The target is an ArsR family transcriptional regulator from Actinomycetes, with the sequence: MAREENVREIRDSKALAAIAHPLRHRLLDLLHLDGPATASLLAEKTGQAVGNISHHLKVLAASELIEEAPELARDRRERWWRRTSSAIKWGAQDFPDDPIAEAAEVLTLDHQHAVARQWLAQRETYSREWRGALFSIDGWTRLSVAELEELNDRIVTMLAGYRDRPPPDDGVERRPVFFAARASLGQP

Its binding site is mostly helical, with a nonpolar, alanine-rich surface next to a patch containing histidine and lysine.

The starting design is a 66-residue minibinder: MIPLYEEDGKEYYPPEVPDKDKNGNPLTREEKLEVAKALLLEDHIGTLEELRKIAREHLKKLRAER

Structure prediction before any mutation:
Amino acid sequence: MAREENVREIRDSKALAAIAHPLRHRLLDLLHLDGPATASLLAEKTGQAVGNISHHLKVLAASELIEEAPELARDRRERWWRRTSSAIKWGAQDFPDDPIAEAAEVLTLDHQHAVARQWLAQRETYSREWRGALFSIDGWTRLSVAELEELNDRIVTMLAGYRDRPPPDDGVERRPVFFAARASLGQP
Amino acid sequence: MIPLYEEDGKEYYPPEVPDKDKNGNPLTREEKLEVAKALLLEDHIGTLEELRKIAREHLKKLRAER
């Protein structure tokens, strides 16, 4: 059974708090992109103390967002961790009048903005080919509720095709690419 | 309410923002949002009493900065 093929829906505030913290979000991303890891490896990748990483892994594990992978240990003192799902889904409508859920939405938006601004600051360090392939898309259009739901489903399905595919083994250079999609009601 | 985990006989809970301050006065929506962001960023997990104390401390700081 492939453990990263499932979408985890967040329906309780315990799990929501676990995913809202920026470092824990980053740990989940690293476990998705790079596969299972030990606390020492994650500490090295993040520039954090191993004790701090161990704390955050305990919080993620308590919400069953990650699990131990003891079959990967080469000796008994190694503790390997992996994600229990490949994607996480949640919405503020599942947490009515909940300030924690509202804060998590704001922190998520801040994260998306920070990643975009980091790219803008560092883009000249990438080849012309990579810079030319990156994109930014926005625009207004009129949709019914049903059409908006359909658009959401199509975007999720398209992104899942890249996320959940078998890792390609063709020697082609691949770099981590962050995707974010957001629809907002409003007026121009 | 379901605890996040138990340690040394104590139950630990995820962050929660109270509806009222220590004097029984309601928090505004903006105050609740700012306290909630602080609790999430500082990774406050504790007993319910500890969380309420921390939330009130953030609220006091927020109001003093107005």

The binder's first helix lays L33, A36, K37, L40 and L41 against target residues A17, A20 and P22 and the helical stretch from P99 to L107. Its first strand reaches target K14, K58 and A62, and the loop after the helix lies by target H21, H55, H56 and V59. All structures and effects on binding described here are computed, and none has been checked by experiment. Each design is compared with the parent sequence, meaning the best one so far.

Design 1 makes the change L41G, at the end of the first helix, and is predicted to be harmless but no improvement. The leucine rests on target P22 and L107 and has a backbone hydrogen bond with target H21. Glycine loses that bond and only grazes the other two residues, which suggests that leucine's contacts add little overall. The parent sequence is unchanged.

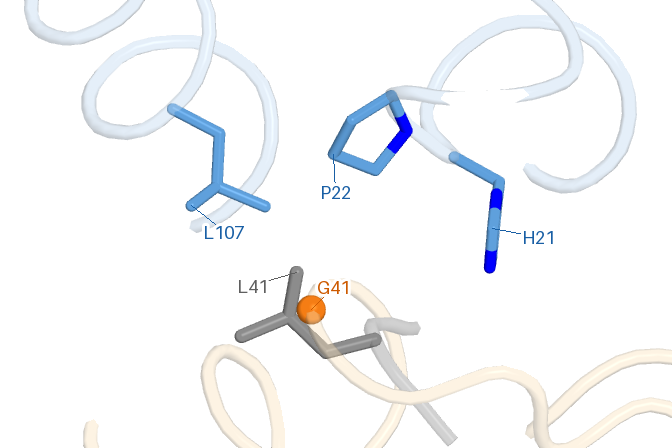
L41G is shown with the old side chain in gray, the new residue in orange and target H21, P22 and L107 in blue. Only one of the repeated predictions is pictured each time, with dashes for its possible hydrogen bonds; the text goes by what most predictions agree on, which may be fewer bonds.

In design 2, the loop change E42T is predicted to improve binding. The glutamate has no lasting target contact, and threonine just brushes target H21. Elsewhere, binder Y5 gains a hydrogen bond to target H55. Binder D43 trades its packing against target H21 for a hydrogen bond, and loses its salt bridge to R24 and hydrogen bond to H55. The benefit may therefore be indirect, through a resettled loop. T42 is carried forward.

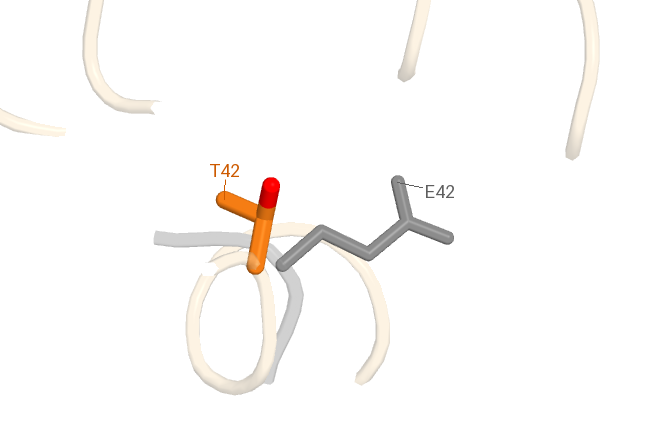
E42T is shown, with no target residue near enough to be drawn.

P15I, in design 3, is predicted to be harmful and is dropped. Both side chains reach target A17 and I100 from a binder loop, but with isoleucine, binder V17, A36 and L40 all lose contact with I100. The compact, rigid proline probably shapes the loop so that these residues can gather around I100.

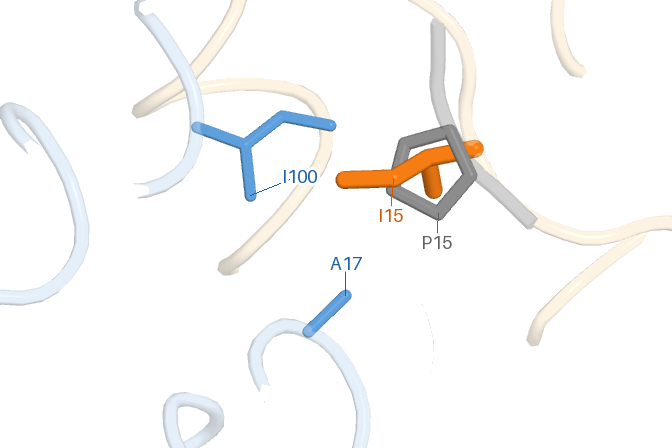
P15I is shown beside target A17 and I100.

Design 4 combines the loop changes P15W and D43Y and is predicted to impair binding severely. In the parent sequence, P15 sits against target A17 and I100, while D43 hydrogen-bonds to target H21 and H56. The variant cannot be placed reliably on the target, so crowding by either aromatic ring is only a possible explanation. Neither change is kept.

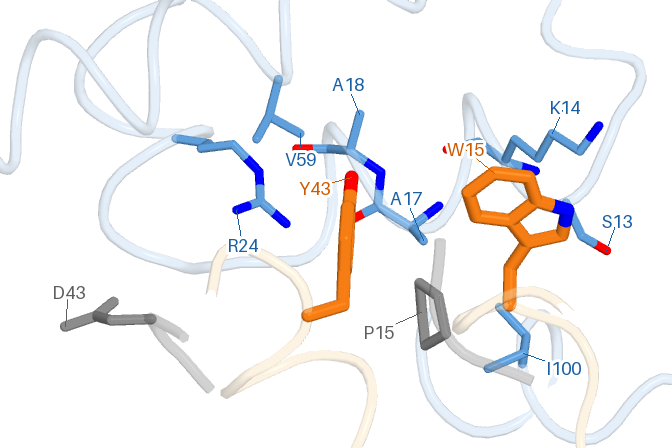
P15W and D43Y are overlaid on the parent's pose, near target residues including K14, A17, R24, V59 and I100.

Together, L41Q and I45P in design 5 are predicted to be helpful. Glutamine keeps leucine's packing against target P22 and L107, though not the backbone hydrogen bond with H21. In the loop, I45 touches target H55 and V59, whereas P45 has no stable contact in this model. These losses do not explain the gain. Proline may stiffen the loop, or glutamine may suit a partly exposed position. Both enter the parent sequence.

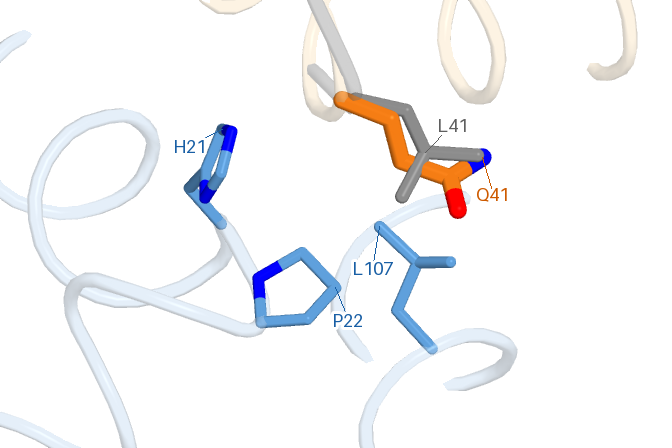
L41Q is shown with target H21, P22 and L107.

Design 6 introduces I2P, which is predicted to leave binding about the same. Neither residue engages the target steadily from this loop near the binder's N-terminus, consistent with a position outside the interface. The change is not retained.

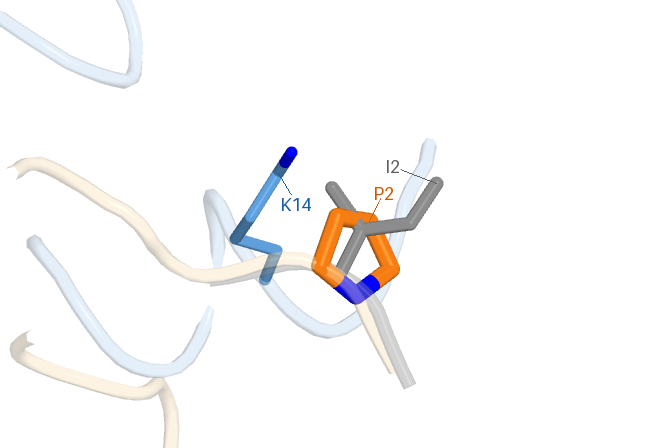
I2P is shown with target K14.

For design 7, L33R is predicted to be very harmful. The leucine, in the first helix, lies against target E102 and A103, and with arginine no dependable binding arrangement emerges. Although arginine could in principle pair with E102, the position appears to need nonpolar packing against the alanine and the carbon portion of the glutamate. L33 stays.

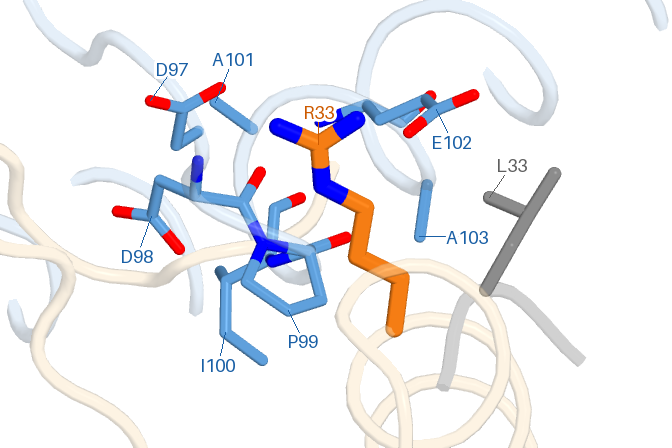
L33R is overlaid on the parent's pose, beside target residues D97 to A103.

Design 8 pairs E7Y with L33W and is predicted to impair binding. In the first strand, tyrosine gives up glutamate's packing and salt bridge with target K58 and touches H55 instead. Tryptophan keeps the contacts with target E102 and A103 and extends to V106, which binder K37 no longer reaches. The lost charge pair, the intrusion of the large ring, or both could be responsible. The pair is discarded.

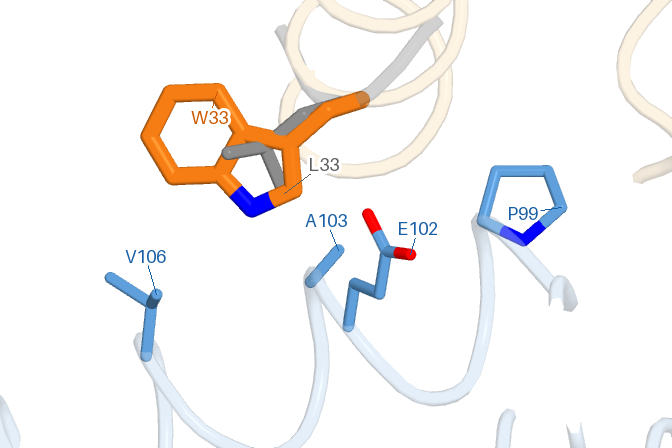
L33W is shown with target P99, E102, A103 and V106.

The changes in design 9, Y12W and K37Q, are predicted to be harmful in combination. Tryptophan in the second strand meets target H55 as tyrosine does, and glutamine in the first helix meets target A103 and V106 as lysine does. With the same partners before and after, the contacts offer no explanation. The parent sequence stands.

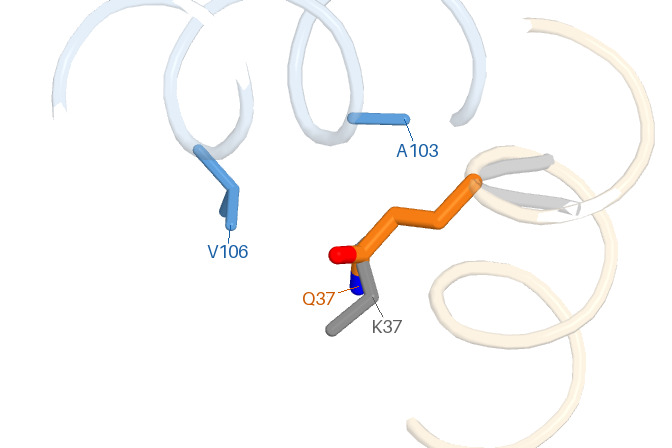
K37Q is shown with target A103 and V106.

With P14W and A36L, design 10 is predicted to impair binding greatly. In the parent sequence, loop residue P14 leans on target K14, and A36 fits against target P99 and I100. The variant's position on the target is uncertain, so its contacts cannot be read. Both changes add bulk where there may be little room, but their effects cannot be separated. Neither is adopted.

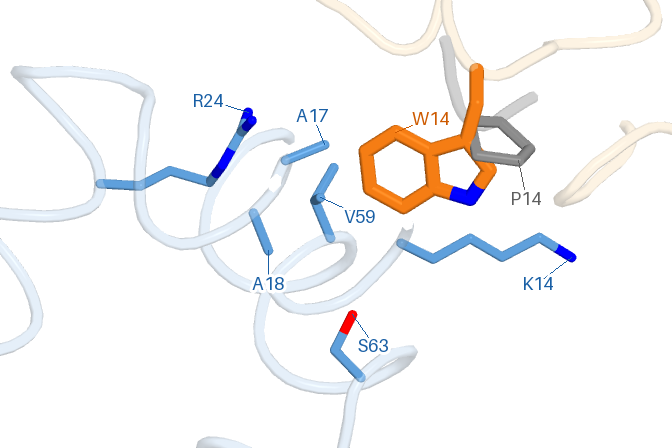
P14W is shown with target K14, A17, A18, R24, V59 and S63.

Design 11 carries Y5D and L40V, a pair predicted to be harmful. Binder Y5 hydrogen-bonds to target H55 and lies against H55, K58 and V59, whereas aspartate holds none of these. Binder L40 spans target A17, A20, I100, A103, A104 and L107, but the shorter valine retains only A20, I100 and L107. The binder also shifts, with D43 settling against target H56 and E7 losing its packing on target K58. Both smaller side chains plausibly leave surface uncovered, and the design is set aside.

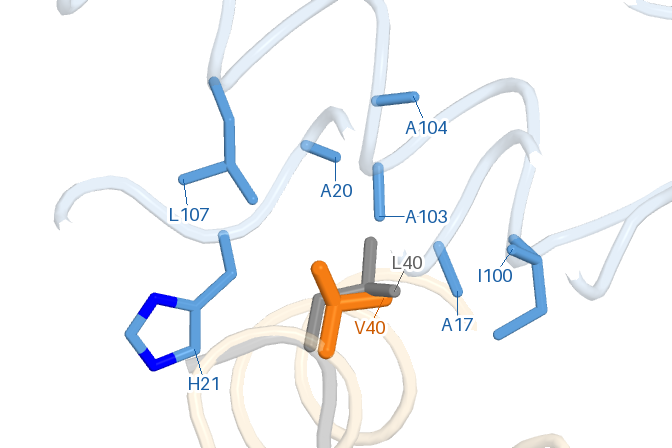
L40V is shown amid target A17, A20, H21, I100, A103, A104 and L107.

In design 12, A36I and H44D are predicted to impair binding sharply. Isoleucine adds target A103 to alanine's contacts with P99 and I100, but binder P15 and L40 lose I100, and binder K32 loses P99. The branched side chain may prop the helix away from the target. In the loop, aspartate loses histidine's faint contact with target H56 and adds a negative charge, which could also matter. Neither change is carried forward.

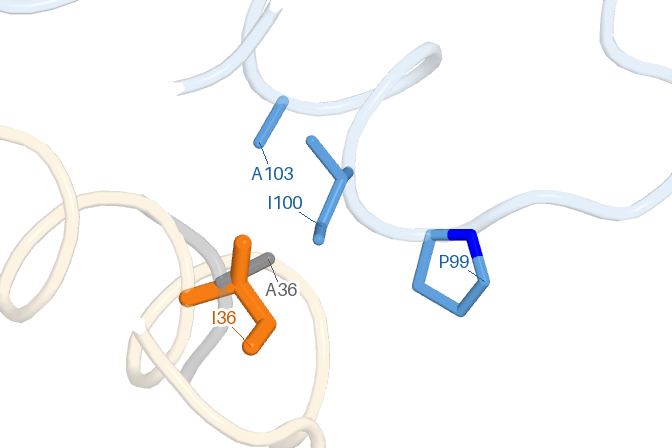
A36I is shown with target P99, I100 and A103.

Design 13, with P15L and K37F, is predicted to be strongly harmful. The original residues contact target A17 and I100, and A103 and V106, respectively, and no trustworthy model of the new complex is obtained. The result fits the earlier replacements of P15, although the phenylalanine ring may also be hard to accommodate. The parent sequence is retained.

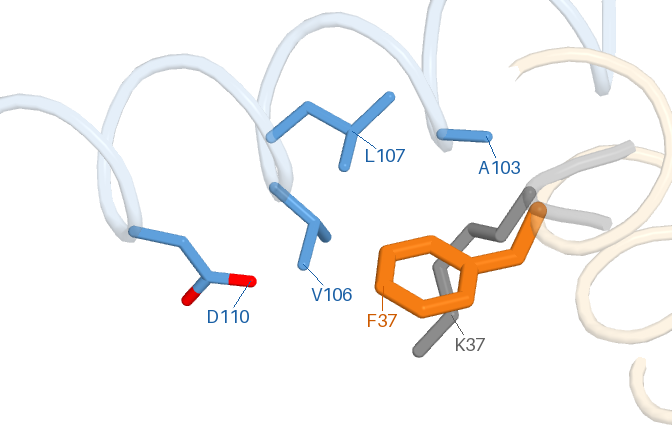
K37F is shown with target A103, V106, L107 and D110.

Design 14, with K37L and E65A, is predicted to improve binding greatly. Leucine keeps lysine's contacts with target A103 and V106 and adds L107, putting an uncharged side chain on a nonpolar patch. Binder E7 also moves its packing from target K58 to H55. Position 65, in the second helix, has no persistent target contact before or after, so K37L is the likelier cause, though it is not tested alone. Both changes join the parent sequence.

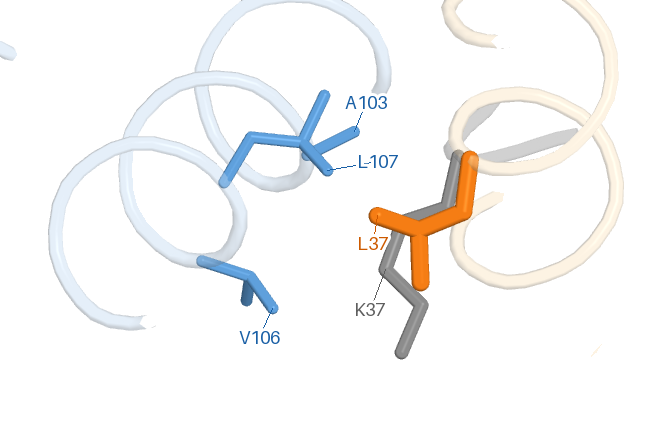
K37L is shown with target A103, V106 and L107.

L37K and Q41L restore two starting residues in design 15 and are predicted to be very harmful. Lysine loses target L107, while L41 regains the backbone hydrogen bond with target H21 and binder L40 picks up target A104. In the first strand, Y5 loses target V59 and its hydrogen bond to the H55 backbone, and E7 also parts from H55. Because A65 remains, the decline supports a role for L37, but Q41L may share the responsibility. Neither reversal is kept.

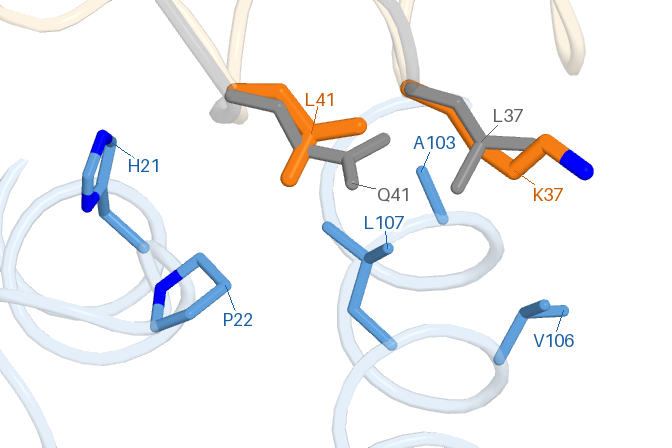
L37K and Q41L are shown with target H21, P22, A103, V106 and L107.

The best overall is design 14, which carries K37L, L41Q, E42T, I45P and E65A. It is predicted to bind far better than the starting design, and its interface is modelled with confidence. Its sequence is: MIPLYEEDGKEYYPPEVPDKDKNGNPLTREEKLEVALALLQTDHPGTLEELRKIAREHLKKLRAAR

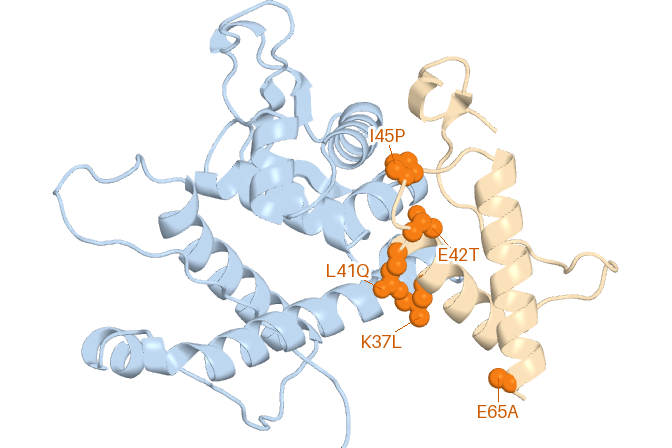
The final complex is shown with the target in pale blue, the binder in pale orange and the side chains that differ from the start as orange spheres.

Against this target, the predictions favor a helix with a closely fitted aliphatic face. Binder L33 covers target E102 and A103, L37 covers A103, V106 and L107, and L40 bridges A17 and A20 to I100, A103 and L107. Compact residues appear to suit the surroundings of target I100, namely alanine at binder position 36 and proline at 15. At the more polar patch, the favored design uses aromatic Y5 and Y12 against target H55, with a hydrogen bond from Y5, and acidic E7 in a salt bridge with target K58.

The predictions also favor threonine at binder position 42 and the pairing of Q41 with P45. In the final model, T42 has a backbone hydrogen bond with target H21, D43 has such bonds with N52 and H56, and P45 now rests on H55, H56 and V59.

They disfavor larger residues at binder positions 14, 15 and 36, arginine or tryptophan at 33, lysine, glutamine or phenylalanine at 37, and smaller residues at 5 and 40, although only P15I and L33R among these are tested singly. Extra bulk is best avoided where it gains a contact by displacing its neighbors from the target.